Interviewer: A glycine stands out at this site on the archaeal manganese transport regulator, leaving a gap in a helix among valines and leucines. The target's sequence is: MLETGSRIEALMRAHKRERGSVKLAEEYLEAVYEILQQRDGRVRPVDVAKALNVAPSTVKKVITRLCEKGYLRYQPYKVLELTEEGLARVRQLKHRHDTVSKLFQTLGLDELSAEVEAERMEHSLSETSTAVLEALLNTLESDLEVLHRVRSGVSEVLVGGGFLRRKD

The starting binder is: DKAVDRLKSAIRAVLEAFRESSPESFRIMVYALRVLLETLKQNGKGSKEMVDELLKFIDEIENS

Modelled complex:
């Protein structure tokens, strides 16, 4: 797993092009959570704007949206707090991310490539879709014969398609 | 019936997400799901009829 600072940078880079208020707000919720973990819990909107290098007006809109959804609490002159629902949502998104990343690593991708795919995928997955991926991952982790068969075929598909290029 | 339909809906959502991510990711997941399902059928884990139906569904998604 990448360090927290690198994950925040990867998150911002991965979602630079995306539009849509729901996806943007959730991406910021993850970033806010990571910033809170790095500090002693005294994080204000200005601190978020500085950490993410984004305009204060953008952060204000996102915080307002997250408060409306019940994920954050914020009052003037106070610090940002995740609600119980906000924390649950962050844990759900991190679980989706970790499931996808671990699945790709199990299939043979390097950690960085797996992390990039996980960032791209986590917002497109539903709870049901994630459960399917978890079942696949659990099966691969618990049955080495299945795992070896899958990895052998995946390697052939990827080499044949140029996804895992051989230098030689 | 209803369990199979829910599985199909989940499989479609997963594969379409991978298709949007990259063609390579899509091919990997199609292949991985096929191998998993074939192995379950060979090992007698799960209904052979359900596995065959899911494999056919994956073929339809891949060819769409």
């Amino acid at each position: 797993m990448l360090e927290t600072g690198s994950r925040i940078e990867a998150l911002m880079r991965a979602h630079k092009r995306e539009r849509g208020s729901v996806k943007l707000a959730e991406e910021y919720l993850e970033a806010v959570y990571e910033i809170l973990q790095q500090r002693d819990g005294r994080v204000r909107p200005v601190d978020v704007a500085k950490a993410l290098n984004v305009a204060p007006s953008t952060v204000k809109k996102v915080i307002t949206r997250l408060c409306e959804k019940g994920y954050l609490r914020y009052q003037p002159y106070k610090v940002l707090e995740l609600t119980e629902e906000g924390l649950a949502r962050v844990r759900q998104l991190k679980h989706r991310h970790d499931t996808v990343s671990k699945l790709f690593q199990t299939l043979g991708l390097d950690e960085l490539s797996a992390e990039v795919e996980a960032e791209r995928m986590e917002h497109s997955l539903s709870e049901t879709s994630t459960a399917v991926l978890e079942a696949l991952l659990n099966t691969l982790e618990s049955d080495l014969e299945v795992l070896h068969r899958v990895r052998s075929g995946v390697s052939e598909v990827l080499v044949g398609g140029g996804f895992l290029r051989r230098k030689d | 019936d209803k369990a199979v339909d829910r599985l199909k809906s989940a499989i479609r959502a997963v594969l379409e997400a991978f298709r949007e991510s990259s063609p390579e990711s899509f091919r990997i997941m199609v292949y991985a799901l096929r191998v998993l399902l074939e192995t379950l059928k060979q090992n007698g884990k799960g209904s052979k009829e359900m596995v065959d139906e899911l494999l056919k569904f994956i073929d339809e998604i891949e060819n769409s």

How should we read the results?

Designer: Every structure and every change in binding here comes from computer prediction, with nothing measured at the bench. Each substitution is made in the binder and judged against the current lead, the best design so far.

Interviewer: What does p.Glu24Ile do to the starting design?

Designer: It is predicted to strengthen binding, and this design becomes the current lead. The starting binder has no reliable placement on the target, so there are no old contacts to compare. Ile24, on the binder's second helix, only grazes the target's Leu158. Removing a charge beside a nonpolar surface may matter more than that light touch.

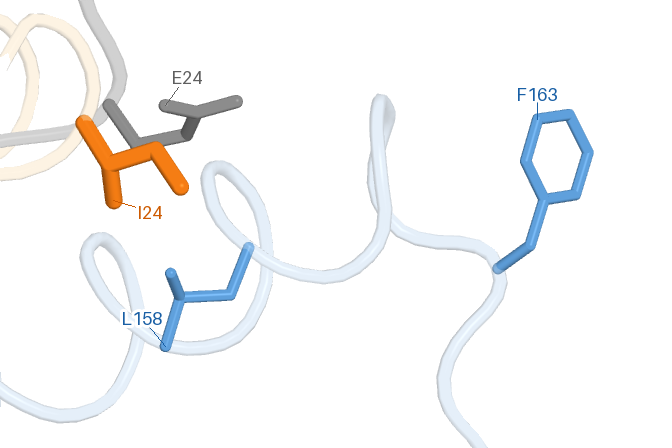
The p.Glu24Ile substitution near target Leu158 and Phe163, with the old side chain gray, the new one orange and target residues blue. Only one of the repeated predictions is pictured each time, with dashes for its possible hydrogen bonds; the description keeps to bonds found in a majority of the models.

Interviewer: And p.Tyr31Trp, further along that helix?

Designer: That is predicted to weaken binding, so Tyr31 stays. The tyrosine lies against the target's Gly153 and Val157. Tryptophan keeps Gly153, packs on Val150 and hydrogen bonds to its backbone, but leaves Val157. The larger ring probably fits this stretch less well, despite the added bond.

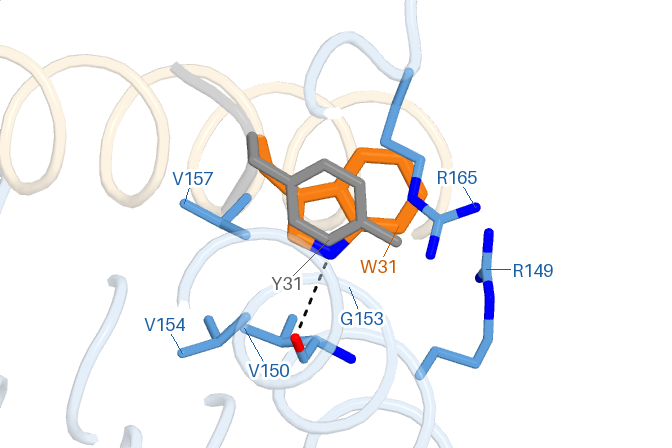
The p.Tyr31Trp substitution with target Val150, Gly153, Val154 and Val157.

Interviewer: How does p.Met29Ser fare?

Designer: It is predicted to diminish binding sharply and is dropped. Met29, also on the second helix, rests against the target's Leu103 and Phe104. With serine, the binder has no dependable pose. A short, polar side chain presumably cannot cover the oily surface that methionine reaches.

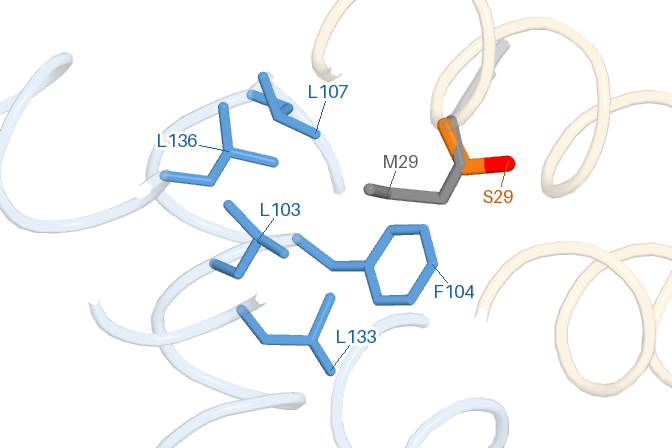
The p.Met29Ser substitution with target Leu103, Phe104 and Leu107.

Interviewer: What about p.Val35Leu?

Designer: Leucine is predicted to weaken binding, and the current lead keeps valine. Val35 sits against the target's Arg149 and Val150, whereas the leucine design cannot be placed with confidence. Both residues are hydrophobic, so the likely issue is the extra length in a tight space.

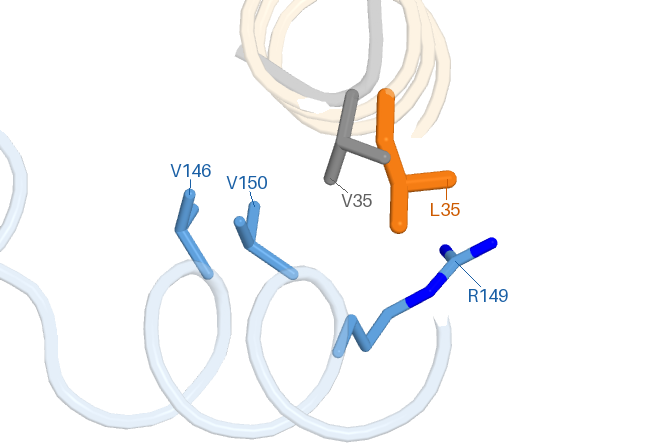
The p.Val35Leu substitution with target Val146, Arg149 and Val150.

Interviewer: What happens with p.Ile28Lys?

Designer: The change is predicted to weaken binding greatly, so it is set aside. Ile28, in the second helix, nestles against the target's Val154 and Leu158. Lysine leaves the binder's position uncertain, plausibly because those side chains offer nothing to compensate for burying a positive charge.

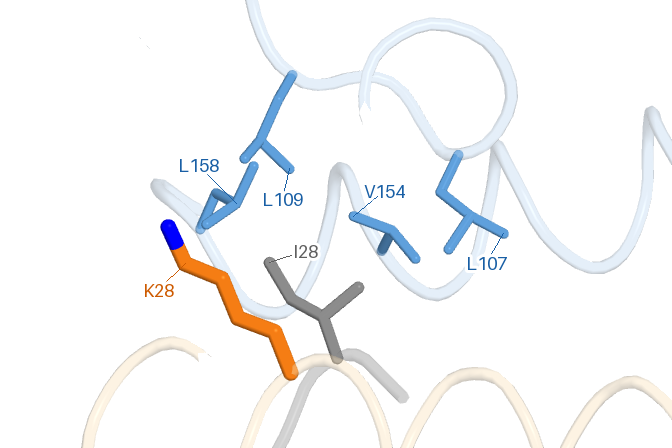
The p.Ile28Lys substitution with target Leu107, Leu109, Val154 and Leu158.

Interviewer: On the binder's first helix, what does p.Val14Leu do?

Designer: It is predicted to diminish binding, and Val14 remains. Both side chains meet the target's Ser129, Val132 and Leu133, and the backbone of the binder's Ala10 even gains a hydrogen bond to target Ser129. The contacts don't account for the loss.

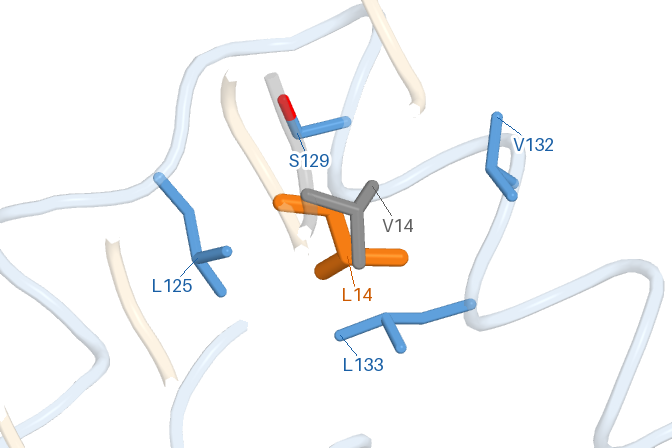
The p.Val14Leu substitution with target Leu125, Ser129, Val132 and Leu133.

Interviewer: Back on the second helix, how about p.Leu36Ile?

Designer: Predicted binding is essentially unchanged, so the current lead stands. Leu36 contacts the target's Leu136 and Thr139, while isoleucine keeps only Leu136. That suggests a similar hydrophobic side chain can serve here and that the threonine contact contributes little.

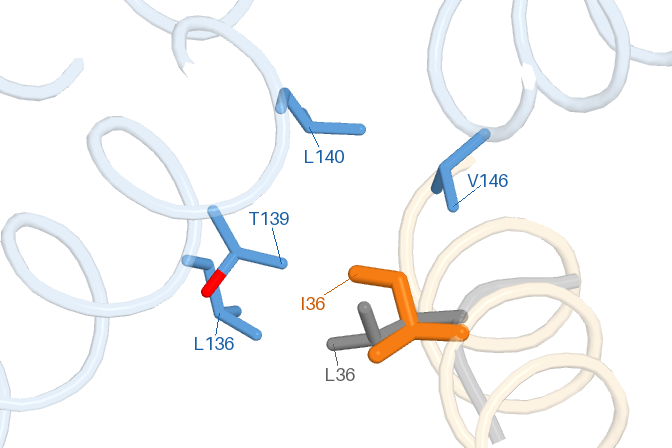
The p.Leu36Ile substitution with target Leu136, Thr139, Leu140 and Val146.

Interviewer: And p.Arg27Phe?

Designer: Phenylalanine is predicted to diminish binding severely, and we keep arginine. Arg27, on the second helix, just brushes the target's Val157, yet the new design has no trustworthy pose. So faint a contact doesn't explain so large an effect, though a rigid ring may be harder to accommodate than a flexible chain.

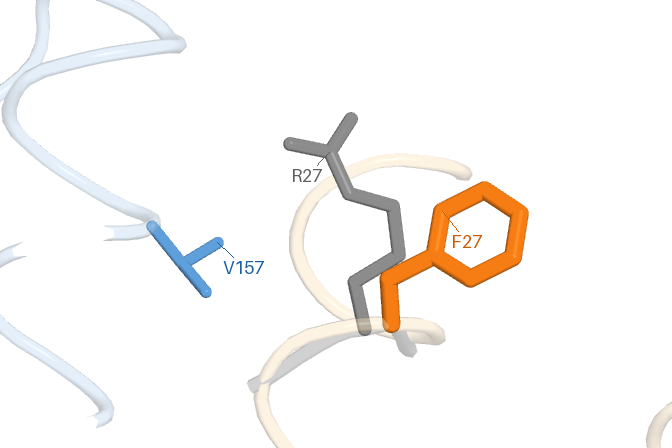
The p.Arg27Phe substitution with target Val157.

Interviewer: What comes of p.Thr39Asp?

Designer: It is predicted to weaken binding and goes no further. Thr39, later in the same helix, packs against the target's Val146 and hydrogen bonds to its Arg149. Aspartate could in principle pair with that arginine, but no convincing arrangement emerges. Losing threonine's methyl group and putting a charge beside valine may both be costly.

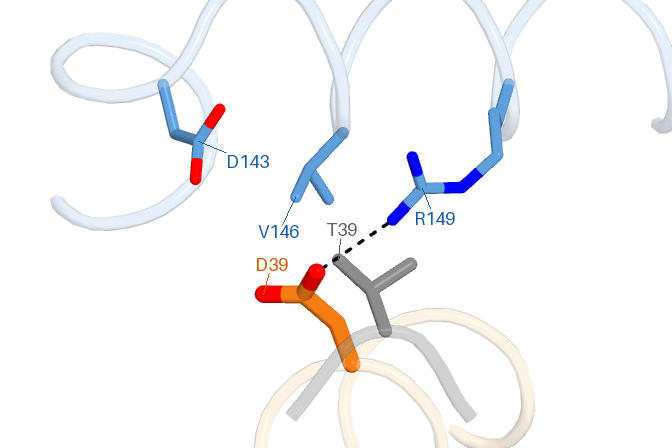
The p.Thr39Asp substitution with target Asp143, Val146 and Arg149.

Interviewer: How does p.Leu33Phe compare?

Designer: This one is predicted to boost binding, so the current lead now carries Ile24 and Phe33. Leu33, on the second helix, hardly reaches the target's Leu136. Phenylalanine settles against both Leu136 and Val132. Its broad ring seems to fill nonpolar space that leucine leaves open.

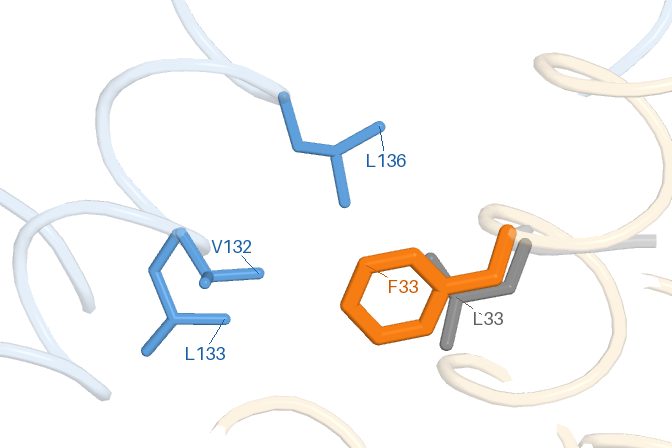
The p.Leu33Phe substitution with target Val132, Leu133 and Leu136.

Interviewer: What is the effect of p.Arg27Met?

Designer: It makes no appreciable difference to predicted binding, and Arg27 is retained. In the current lead, arginine lies against the target's Val157, and methionine does likewise. The charge therefore looks dispensable. Taken with the phenylalanine result, this suggests the position suits a long, flexible side chain.

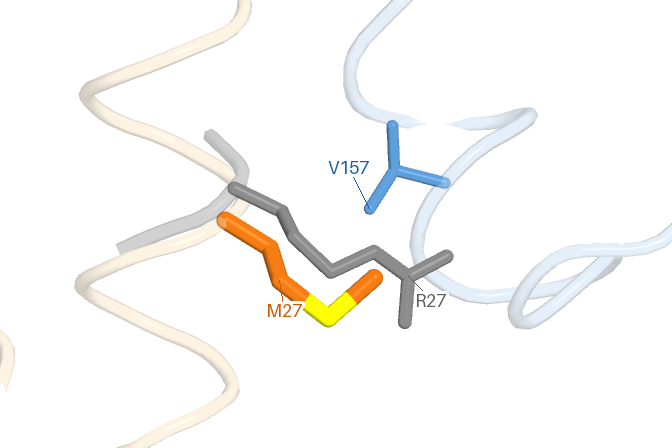
The p.Arg27Met substitution with target Val157.

Interviewer: And p.Ala32Ile, midway along that helix?

Designer: Binding is predicted to stay about level, so alanine stays too. Ala32 skims the target's Leu136 and Val150, while isoleucine packs against Leu107 and Leu136. Elsewhere, though, the binder's Met29 loses target Leu103, its Leu36 loses target Thr139, and its Thr39 loses target Val146. The added bulk may nudge the helix away, cancelling the local gain.

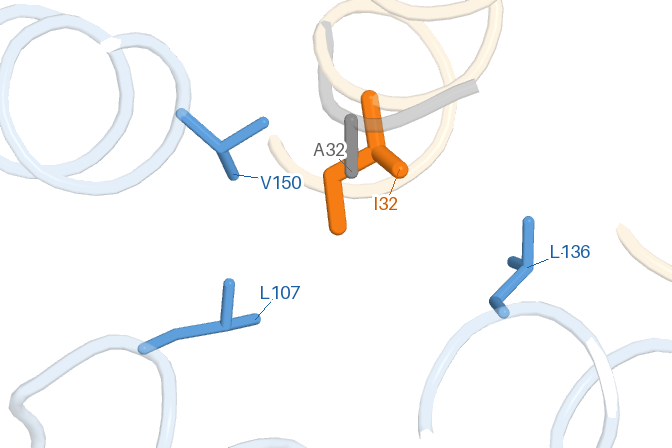
The p.Ala32Ile substitution with target Leu107, Leu136 and Val150.

Interviewer: What about p.Phe18Leu, on the first helix?

Designer: The substitution is predicted to diminish binding and is not kept. Either residue contacts the target's Phe104 and Met121. With leucine, the binder's Ala10 also reaches target Val132, and its Tyr31 reaches target Val154. Those gains leave the loss unexplained, but an aromatic ring may cover phenylalanine and methionine more snugly.

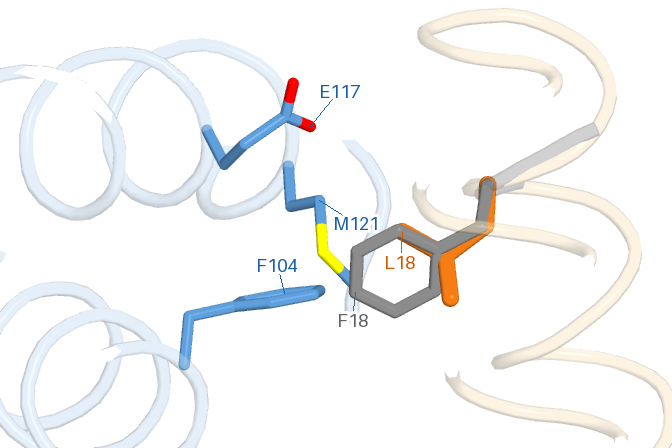
The p.Phe18Leu substitution with target Phe104, Glu117 and Met121.

Interviewer: How does the binder take p.Leu36Arg?

Designer: Arginine is predicted to weaken binding drastically, leaving the current lead in place. Leu36 rests on the target's Leu136 and Thr139, but the arginine design has no well-defined pose. Since isoleucine is tolerated here, the trouble is probably a long, charged side chain on a largely nonpolar patch.

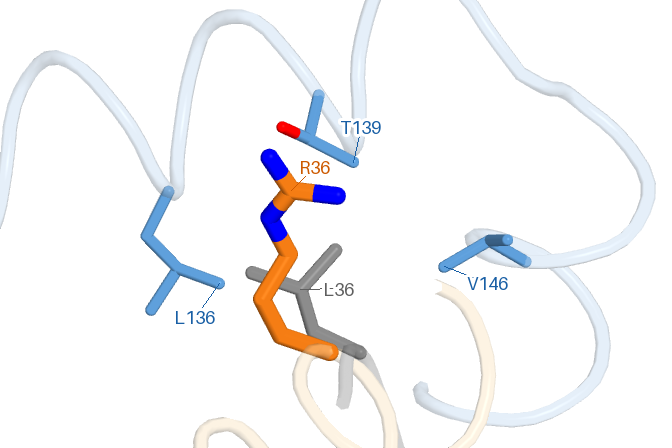
The p.Leu36Arg substitution with target Leu136, Thr139 and Val146.

Interviewer: And p.Ala17Ile?

Designer: It is predicted to diminish binding, so we stay with alanine. Ala17, on the first helix, makes glancing contact with the target's Met121 and Ser124. Isoleucine packs against both and adds Leu125. More contact alone would not suggest a loss, but the branched side chain may crowd a spot where the two proteins come close.

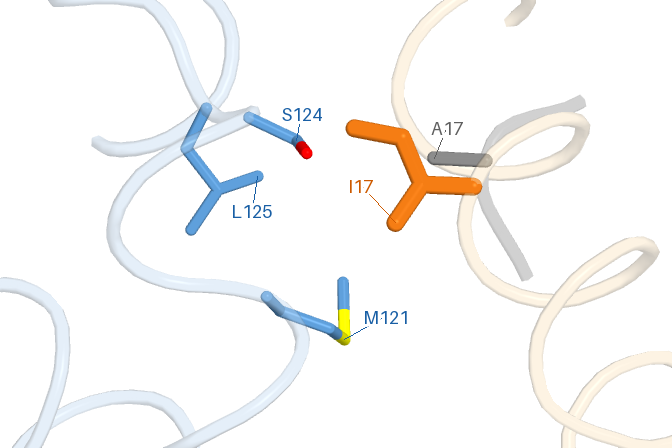
The p.Ala17Ile substitution with target Met121, Ser124 and Leu125.

Interviewer: What does p.Tyr31Val do?

Designer: Valine is predicted to strengthen binding, and this design becomes the current lead. By this stage Tyr31 packs only on the target's Gly153, whereas valine meets Gly153, Val154 and Val157. The binder's Thr39 trades its hydrogen bond to target Arg149 for packing, its Asn43 gains a hydrogen bond to target Glu145, and its Leu36 loses target Thr139. Given the tryptophan result, a compact side chain seems to let the helices sit together better over the glycine.

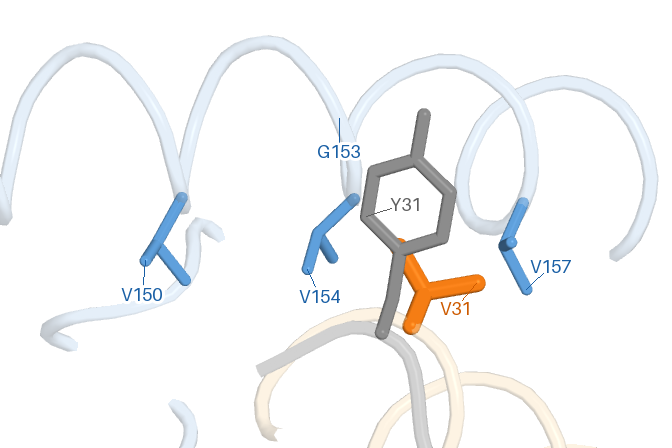
The p.Tyr31Val substitution with target Val150, Gly153, Val154 and Val157.

Interviewer: Which design is best overall?

Designer: That one, combining p.Glu24Ile, p.Leu33Phe and p.Tyr31Val. Together they are predicted to boost binding greatly over the start, and the modelled interface is now confident. Its sequence is: DKAVDRLKSAIRAVLEAFRESSPISFRIMVVAFRVLLETLKQNGKGSKEMVDELLKFIDEIENS

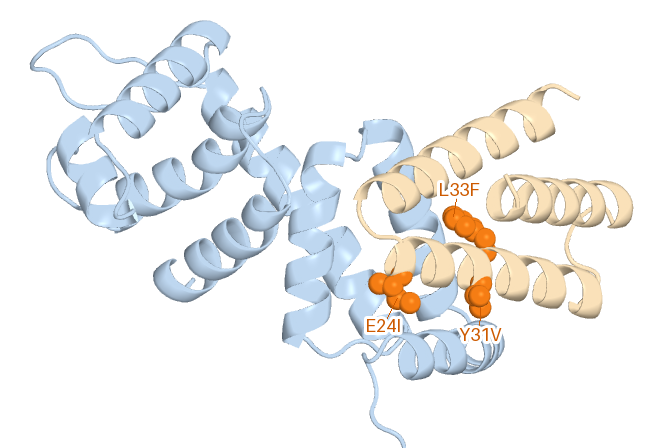
The whole final complex, with the target pale blue, the binder pale orange and the side chains that differ from the start as orange spheres.

Interviewer: So what does this target want from a binder?

Designer: The predictions favor a hydrophobic face spread over two helices, with each side chain sized to its place. The binder's second helix carries most of it. Ile24 meets target Gly161 and Phe163, Ile28 meets target Phe104, Val154, Val157 and Leu158, and Met29 covers target Leu103 and Phe104. Compact valines suit position 31, over the target's Gly153, and position 35, against its Arg149 and Val150. Position 33 favors an aromatic ring on target Val132 and Leu136, and position 39 favors threonine over aspartate beside target Val146.

On the first helix, the favored residues are valine at 14, against target Ser129, Val132 and Leu133, a small alanine at 17, and phenylalanine at 18, against target Phe104, Met121 and Leu133.

Modelled hydrogen bonds border this face. The binder's Ser21 bonds to target Ser124, its Ser22 and Ser25 to Glu117, its Gln42 to Arg149, and its Asn43 to Glu145. None of those binder residues is varied, so their individual worth is unknown.

The predictions disfavor the charged residues seen at binder positions 24, 28, 36 and 39, a short polar residue at 29, phenylalanine at 27, and extra bulk at 14, 17, 31 and 35. They favor filling open nonpolar space while keeping side chains small where the helices already lie close.